Student: The target is plasmid maintenance system killer protein from Actinomycetes, possibly a single domain of it: MEAGMLLIYDNEGLRRLAVDAAFRPIEWEPDLVRSYRQKLQSLFAARDREDLRQVASLDLRAENGRDGTRCSIRLVNGSRLLLTFDDSKTDQVTVVAIVGSSMREAAS

The starting binder is this antibody Fv: VH: EVQLVQSGAEVKKPGSSVKVSCKASGYTFIYYFMHWVRQAPGQGLEWIGEILPVSGKTNYNQKFKDRATLTVDKSTSTAYMELSSLRSEDTAVYYCARGLQGTGVVRGIGIWGQGTLVTVSS VL: DIQMTQSPSSVSASVGDRVTITCKASQGISEQLAWYQQKPGKSPKLLIYAYGYRASGVPSRFSDSGSGTDFTLTISSLQPEDFATYFCQQSYSTPFTFGGGTKVEIK

The two are predicted to dock like this:
Amino acid sequence: MEAGMLLIYDNEGLRRLAVDAAFRPIEWEPDLVRSYRQKLQSLFAARDREDLRQVASLDLRAENGRDGTRCSIRLVNGSRLLLTFDDSKTDQVTVVAIVGSSMREAAS
Amino acid sequence: EVQLVQSGAEVKKPGSSVKVSCKASGYTFIYYFMHWVRQAPGQGLEWIGEILPVSGKTNYNQKFKDRATLTVDKSTSTAYMELSSLRSEDTAVYYCARGLQGTGVVRGIGIWGQGTLVTVSS
Amino acid sequence: DIQMTQSPSSVSASVGDRVTITCKASQGISEQLAWYQQKPGKSPKLLIYAYGYRASGVPSRFSDSGSGTDFTLTISSLQPEDFATYFCQQSYSTPFTFGGGTKVEIK
């Protein structure tokens, strides 16, 4: 059985980072790019949101203001990757944005 | 811990210039936008501009573009805001504040410096 | 430039009250709105940033909602330390712009 979620990108920079290994913008910290690409591999490997919930290093969180379709996963240095799930397409996830918290928060 | 420590208060005459410094510590200085925001007495907050130290890329509020200059010294992790042709309405507290990483991250302003009061009077 | 209209300009409330503050953008900002708290004599403190994320260390009684142009900050149970002025700010496009502020006074 082939596993893996379909990733849809709402941000061209995030898409390019995902699909073009040669795209290395000097303005992004290398550790953040590495973390983003690593976490994308976990998304590709998961069958659905429930699989993602079981991966502790992702720290999947439901986010405010939505009925459970908006979530986030951990990146390095307190940053998070914002995701949106479509309840009617359980093997699909939209990669929305990298969001950061205050820079006072260190990654655990 | 992330800290932004600004230079001390300044009293200036109309027509002169002021240069406020902002020394950063506790993070990788070159990858985060530094923002400058001011707050006049009895008024709200006004964004002056931002600079990304790794590239020197700047974005200015057009209101200030002819008078404001943002620079960095990467070797000392210090950002500077210079405002020329000062007028009495430039009297305000000037803040530096660290943004989020790079141009590909959702932009926002996070940790703020303590503020620098600039008073312009004759 | 995107104008941010914040209301009310002030509110008096008691400890335990639910307080709401509204912020309207002159055009859509894709949920890229932040909220700040500023106490007298202090620099602003980030509460909530884009897409409704609460900053580290900010109590869960602070939340926001809204989309498009209309956003609301809610303090679900006002505490004495919540006396402050609150600002919204759009981070969608430069120049970044702020609402005029809402002063929350504890009765």
């Amino acid at each position: 059985m082939e596993a893996g979620m379909l990733l849809i990108y709402d941000n061209e920079g995030l898409r390019r980072l995902a699909v073009d290994a040669a795209f290395r913008p000097i303005e992004w910290e290398p550790d953040l790019v590495r973390s983003y690409r690593q976490k994308l591999q976990s998304l590709f490997a998961a069958r659905d949101r429930e699989d993602l919930r079981q991966v502790a290093s992702l720290d999947l969180r439901a986010e405010n203001g939505r009925d459970g379709t908006r979530c986030s996963i951990r990146l390095v240095n307190g940053s998070r990757l914002l995701l949106t799930f479509d309840d009617s397409k359980t093997d699909q996830v939209t990669v929305v944005a990298i969001v950061g918290s205050s820079m006072r928060e260190a990654a655990s | 811990e992330v800290q932004l420590v600004q230079s001390g208060a300044e009293v200036k005459k109309p027509g002169s210039s002021v240069k406020v410094s902002c020394k950063a510590s506790g993070y990788t200085f070159i990858y985060y936008f530094m923002h400058w925001v001011r707050q006049a007495p009895g008024q709200g907050l006004e964004w002056i501009g931002e600079i990304l130290p790794v590239s020197g890329k700047t974005n200015y509020n057009q209101k200030f573009k002819d008078r404001a200059t943002l620079t960095v010294d990467k070797s000392t992790s210090t950002a500077y805001m210079e405002l020329s042709s000062l007028r009495s309405e430039d009297t305000a507290v000037y803040y530096c504040a660290r943004g989020l990483q790079g141009t590909g991250v959702v932009r926002g302003i996070g940790i703020w410096g303590q503020g620098t009061l600039v008073t312009v009077s004759s | 430039d995107i104008q941010m209209t914040q209301s009310p300009s002030s509110v008096s409330a008691s400890v335990g009250d639910r307080v709401t503050i509204t912020c309207k953008a002159s055009q859509g900002i894709s949920e890229q709105l932040a909220w700040y708290q500023q106490k007298p004599g202090k620099s602003p403190k980030l509460l909530i940033y884009a897409y409704g994320y609460r900053a580290s260390g900010v109590p869960s009684r602070f939340s926001d909602s809204g989309s498009g142009t209309d956003f609301t900050l809610t303090i679900s149970s006002l505490q004495p330390e919540d006396f402050a002025t609150y600002f919204c700010q759009q981070s969608y496009s430069t120049p970044f712009t702020f609402g005029g502020g809402t002063k929350v006074e504890i009765k």

Where do they meet?

Tutor: All structures and outcomes here are computed, and none is confirmed by experiment. Numbering is sequential along each chain; H: and L: mark the binder's heavy and light chains, and unprefixed residues are the target's.

H:Tyr31 rests on Trp28, Glu29 and Pro30, while H:Leu52, H:Val54 and H:Ser55 gather around Glu27. H:Val105 touches the strand residue Ile98, with which H:Val106 shares a backbone hydrogen bond. Light-chain tyrosines cover Leu82, Val96 and Val99, and L:Glu31 forms salt bridges with Arg66 and Arg70.

Student: With arginine in place of H:Thr103, does the binder hold the target more tightly?

Tutor: No, predicted binding is far weaker. Threonine only grazes Glu27 and Trp28. The variant cannot be placed reliably, so contacts do not explain the loss.

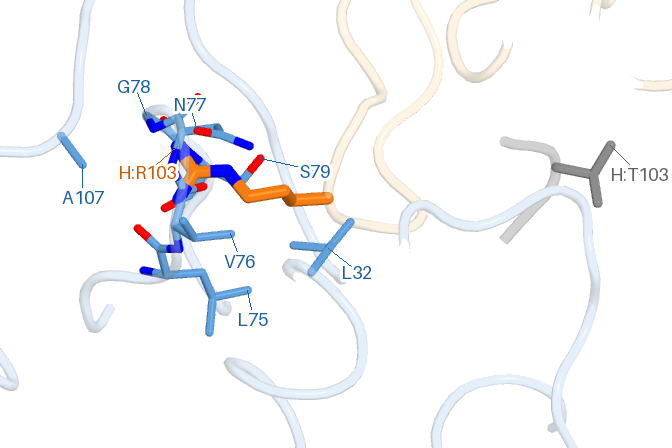
Arginine in place of H:Thr103, overlaid on the parent pose near Leu32 and Asn77, with the old side chain gray, the new one orange and target residues blue. Here and below, any dashes link polar atoms that lie close in one sampled model; the description keeps to bonds found in a majority of the models.

Student: Does phenylalanine in place of L:Tyr53 gain or lose affinity?

Tutor: Neither; predicted affinity is about the same, so the parent sequence stays. The ring still meets Glu63 and Leu82 but leaves Val99, and L:Tyr49 loses its hydrogen bond to Gly100. The hydroxyl seems dispensable.

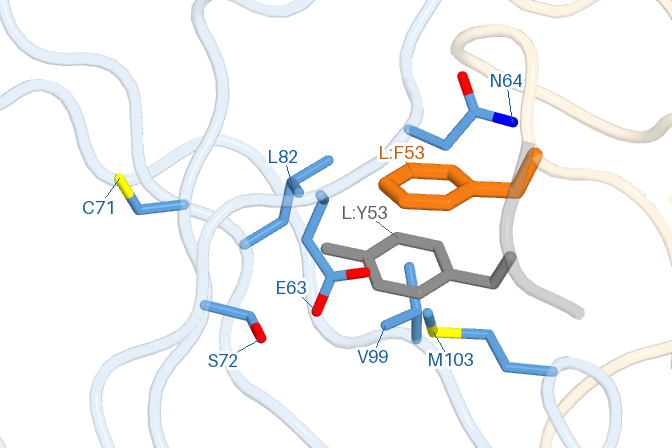
Phenylalanine in place of L:Tyr53, with Glu63, Leu82 and Val99.

Student: Do histidine in place of H:Lys57, valine in place of H:Gln101 and lysine in place of L:Tyr51 make a better binder?

Tutor: No, a far worse one is predicted, with no dependable pose. Of the original residues, only L:Tyr51 makes substantial contact, against Leu82 and Val96. A charge may suit that nonpolar patch poorly, but the mutations are not separated.

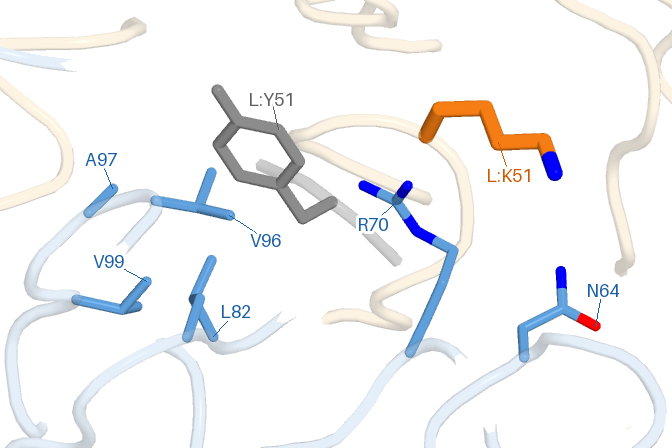
Lysine in place of L:Tyr51, with Leu82 and Val96.

Student: Is binding tighter with glycine in place of H:Tyr32, arginine in place of H:Thr103 and isoleucine in place of H:Val105?

Tutor: No, it is predicted to be much weaker. In the parent sequence H:Tyr32 touches Met103 and H:Val105 touches Ile98; the variant's contacts are uncertain. The arginine is damaging alone, so the others' share is unknown.

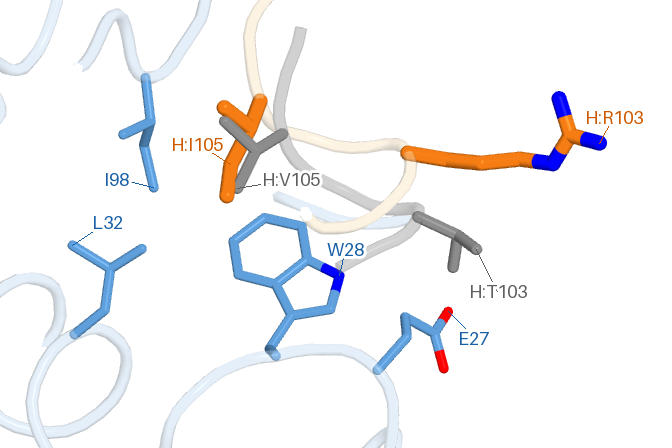
Isoleucine in place of H:Val105 and arginine in place of H:Thr103, with Glu27, Trp28 and Ile98.

Student: What happens to affinity with phenylalanine in place of H:Ser55?

Tutor: Computed affinity drops sharply, and no clear pose emerges. Serine hydrogen-bonds to Glu27; phenylalanine cannot, and may crowd that loop.

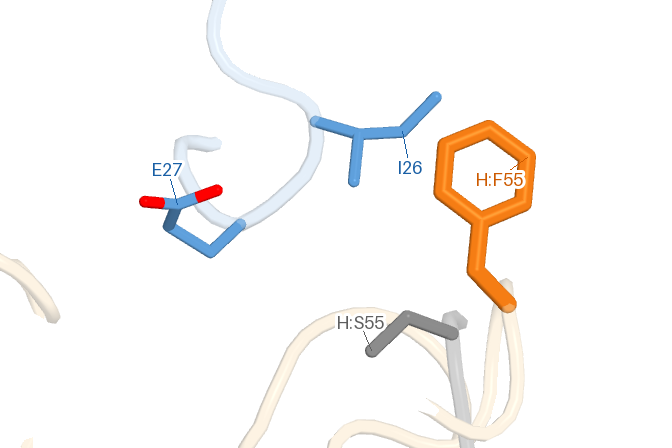
Phenylalanine in place of H:Ser55, with Ile26 and Glu27.

Student: Does methionine in place of H:Tyr32 improve the binder?

Tutor: No, it is predicted to be worse. The flat ring may support Met103 better than a flexible chain would, though the variant's position is too uncertain to tell.

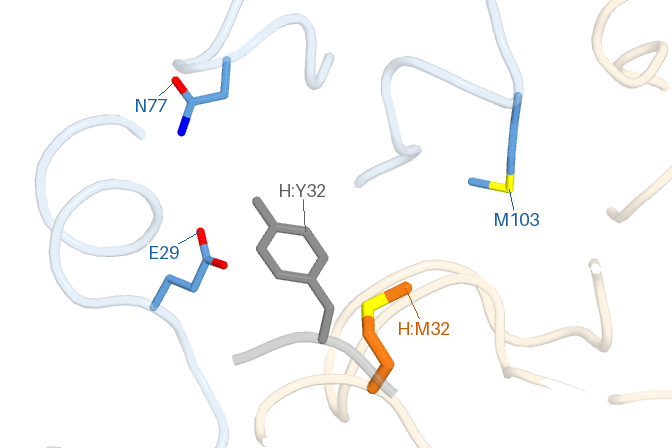
Methionine in place of H:Tyr32, with Glu29, Asn77 and Met103.

Student: Does isoleucine in place of H:Tyr31 tighten binding?

Tutor: No, modelled binding is far weaker, with no trustworthy pose. Tyrosine spans Trp28, Glu29 and Pro30, a surface that a shorter, branched side chain probably cannot cover.

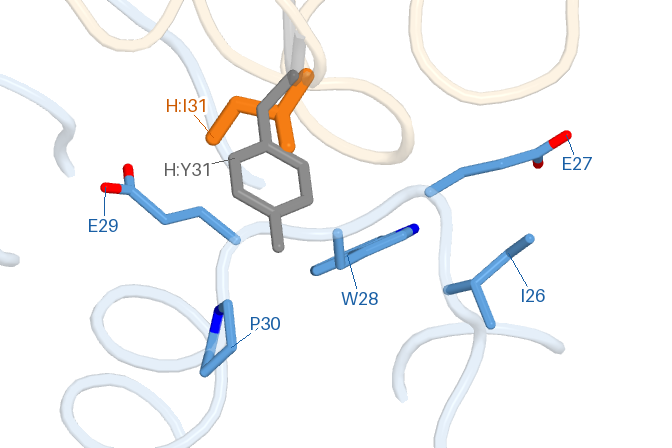
Isoleucine in place of H:Tyr31, overlaid on the parent pose near Trp28, Glu29 and Pro30.

Student: Does threonine in place of L:Tyr49 gain or lose affinity?

Tutor: It gains predicted affinity and joins the parent sequence. This framework tyrosine hydrogen-bonds to the backbone of Gly100 and Ser101. With threonine the pose shifts: it touches Met103, and its backbone bonds to Arg66. H:Leu100 also reaches Met103, while H:Val106 leaves Val99. The benefit may come from the overall resettling.

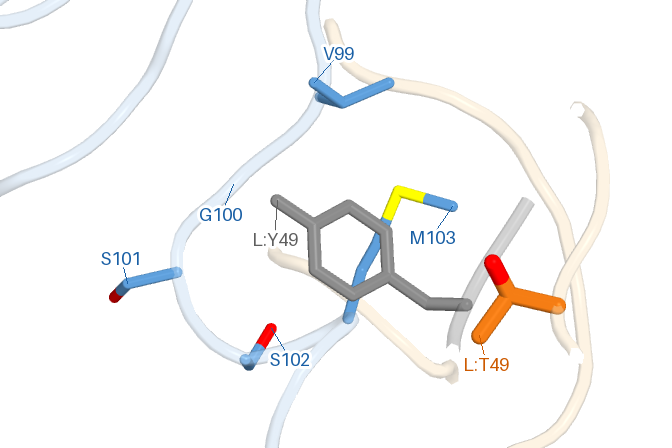
Threonine in place of L:Tyr49, with Gly100, Ser101 and Met103.

Student: Does leucine in place of L:Thr49 make a better binder?

Tutor: No, a worse one by prediction. Leucine keeps Met103 but lacks the Arg66 bond. H:Leu100 loses Met103, and H:Gln101 loses the contacts it now makes with Val99 and Gly100. Leucine may disturb the shifted pose.

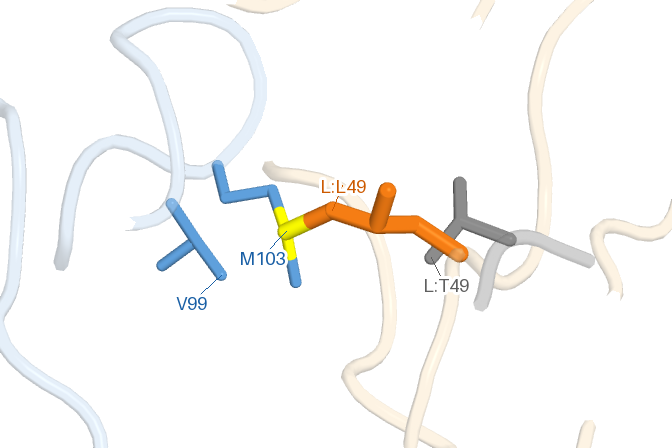
Leucine in place of L:Thr49, with Val99 and Met103.

Student: Is binding tighter with glycine in place of H:Gln101?

Tutor: Yes, predicted binding is tighter, and glycine is carried forward. Glutamine lies against Val99 and hydrogen-bonds to the Gly100 backbone, whereas glycine makes no lasting contact. H:Tyr31 trades Glu27 for Pro30, and some packing on Ile26 and Arg66 disappears. These contacts do not explain the gain; perhaps glycine relaxes the binder's loop.

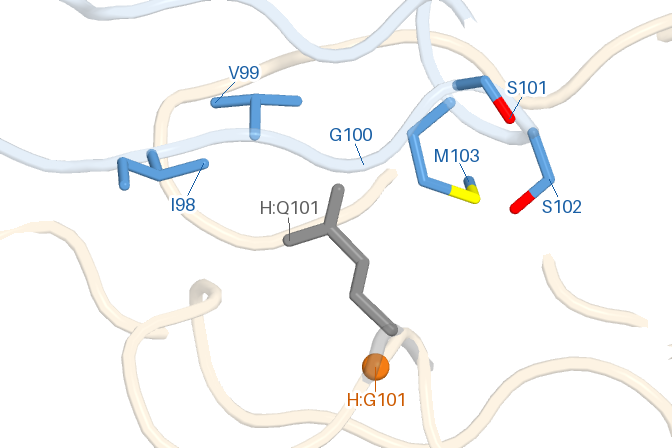
Glycine in place of H:Gln101, with Val99 and Gly100.

Student: How does affinity respond to isoleucine in place of H:Gly104, methionine in place of H:Val106 and leucine in place of L:Tyr53?

Tutor: Computed affinity is essentially conserved, so none is kept. Isoleucine packs against Leu14, Leu17, Trp28 and Ile98, where glycine hardly reaches. Methionine preserves the Ile98 bond, as suits a backbone interaction. Leucine retains tyrosine's packing but not its current hydrogen bond to Glu63. Covering more surface need not help.

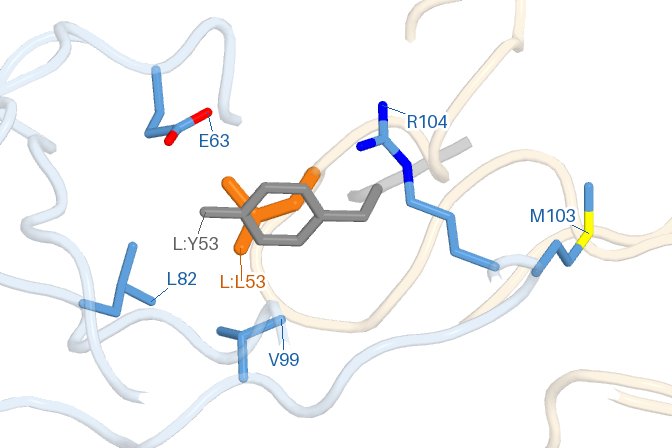
Leucine in place of L:Tyr53, with Glu63, Leu82 and Val99.

Student: Does arginine in place of H:Thr103 improve the current parent sequence?

Tutor: No, the prediction is little different, and threonine stays. Both residues lie against Glu27 and Trp28, and arginine adds a salt bridge to Glu27. Its earlier penalty is gone, presumably because the intervening mutations change its surroundings.

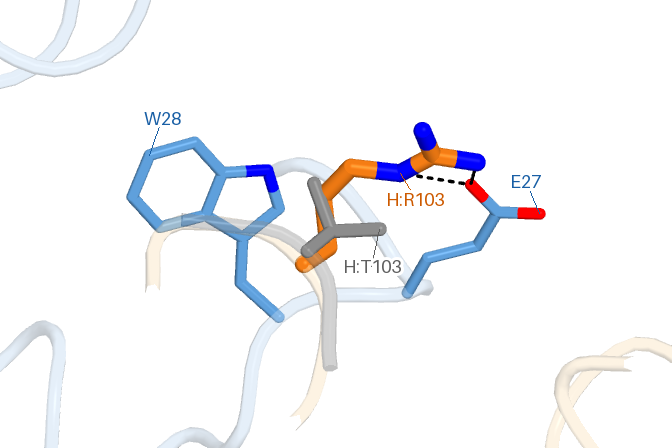
Arginine in place of H:Thr103, with Glu27 and Trp28.

Student: Does phenylalanine in place of L:Tyr53 tighten binding here?

Tutor: No, predicted binding is essentially unchanged, and tyrosine stays. Phenylalanine gives up the Glu63 hydrogen bond, keeps the packing and adds Met103. Again the hydroxyl appears to contribute little.

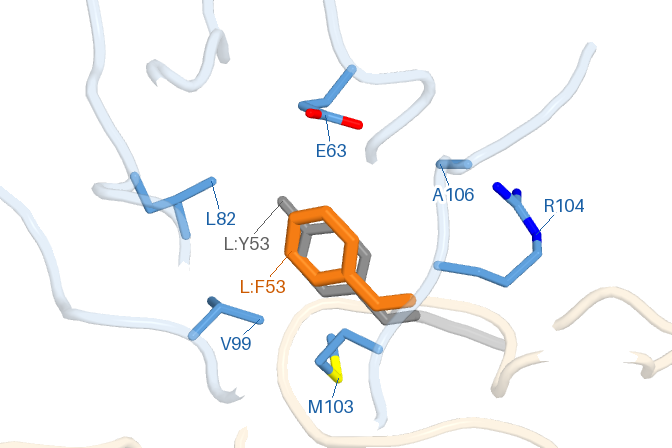
Phenylalanine in place of L:Tyr53, with Glu63, Leu82, Val99 and Met103.

Student: Is affinity gained or lost with arginine in place of H:Thr103, tyrosine in place of L:Thr49 and phenylalanine in place of L:Tyr53?

Tutor: Predicted affinity rises, and this becomes the parent sequence. Arginine bridges to Glu27, the restored tyrosine exchanges Met103 for Val99 and a bond to the Gly100 backbone, and phenylalanine preserves the ring's packing. H:Leu100 and L:Ser56 pick up Ser102. Arginine and phenylalanine are each neutral on the preceding parent sequence, and threonine beats tyrosine earlier, so the mutations probably depend on their context.

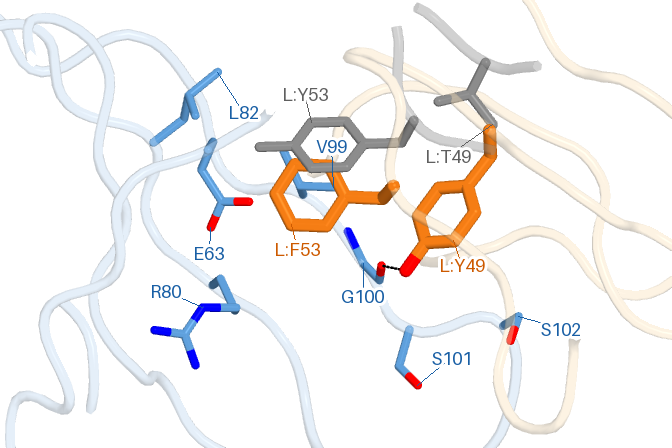
Phenylalanine in place of L:Tyr53 and tyrosine in place of L:Thr49, with Glu63, Leu82, Val99 and Gly100.

Student: Do asparagine in place of H:Lys57, tyrosine in place of L:Phe53 and tyrosine in place of L:Thr94 make a better binder?

Tutor: No, a worse one is predicted. Asparagine hydrogen-bonds to Glu27, which lysine only brushes, and neither residue at L:94 engages the target. L:Tyr53 leaves Val99 for Asn64, Gly65 and Arg70, and the hydrogen bonds to Gly100 and Ser102 vanish. Those losses may outweigh new packing elsewhere, but no single mutation can be blamed.

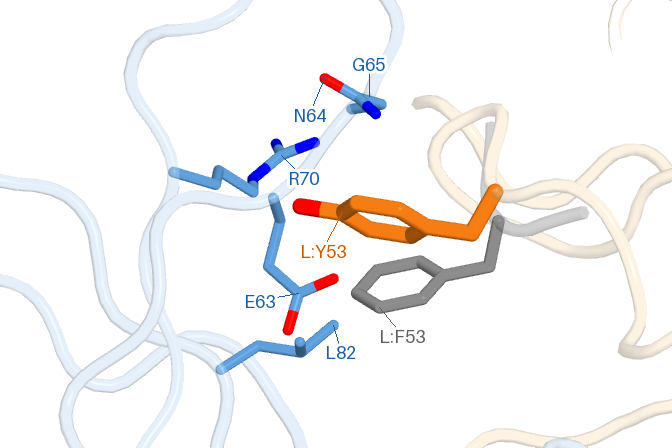
Tyrosine in place of L:Phe53, with the old binder overlaid on the new pose near Glu63, Asn64, Arg70 and Leu82.

Student: Is binding tighter with leucine in place of H:Phe33, aspartate in place of L:Glu31 and tyrosine in place of L:Phe53?

Tutor: No, computed binding is far weaker. Aspartate keeps the Arg70 salt bridge but misses Arg66, plausibly because it is shorter. Tyrosine swaps Leu82 for Arg80. Neither residue at H:33 holds the target, though an indirect effect is possible. Any of these could contribute.

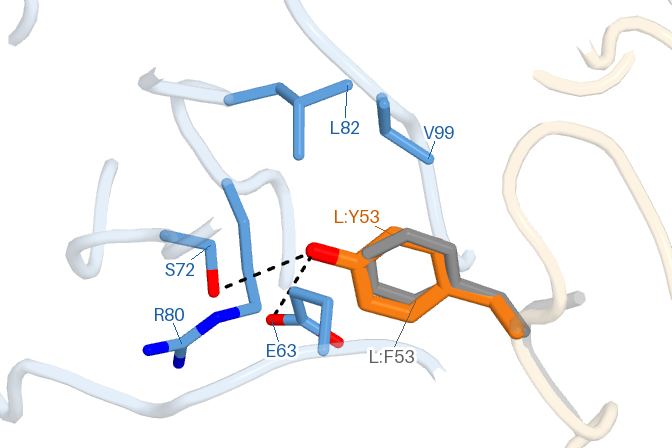
Tyrosine in place of L:Phe53, with Glu63, Arg80, Leu82 and Val99.

Student: Which variant is best overall?

Tutor: The one with H:Gly101, H:Arg103 and L:Phe53, and the original L:Tyr49: VH: EVQLVQSGAEVKKPGSSVKVSCKASGYTFIYYFMHWVRQAPGQGLEWIGEILPVSGKTNYNQKFKDRATLTVDKSTSTAYMELSSLRSEDTAVYYCARGLGGRGVVRGIGIWGQGTLVTVSS VL: DIQMTQSPSSVSASVGDRVTITCKASQGISEQLAWYQQKPGKSPKLLIYAYGFRASGVPSRFSDSGSGTDFTLTISSLQPEDFATYFCQQSYSTPFTFGGGTKVEIK

It is predicted to bind far better than the start, with moderate confidence in its interface.

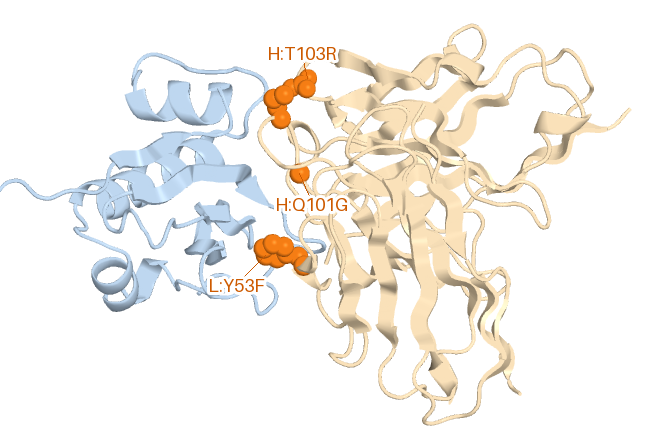
The final complex, with the target pale blue, the binder pale orange and side chains that differ from the start as orange spheres.

Student: So what does this target want from a binder?

Tutor: Around Glu27 to Pro30, the predictions favor an aromatic ring at H:31 and a small hydrogen-bond donor at H:55. Along the strands, they favor backbone pairing between H:106 and Ile98, with rings at L:51 and L:53 over the nonpolar Leu82 patch, though leucine at L:53 is tolerated in one combination. Glutamate at L:31 reaches both Arg66 and Arg70, and glycine suits H:101.

Arginine at H:103 and the choice of tyrosine or threonine at L:49 depend on the surrounding sequence; the best variant pairs arginine and tyrosine with H:Gly101 and L:Phe53. The predictions disfavor removing the rings at H:31 or H:32, phenylalanine at H:55 and leucine at L:49. Less certainly, since the evidence comes from combined mutations, they also disfavor lysine at L:51 and a shorter acid at L:31.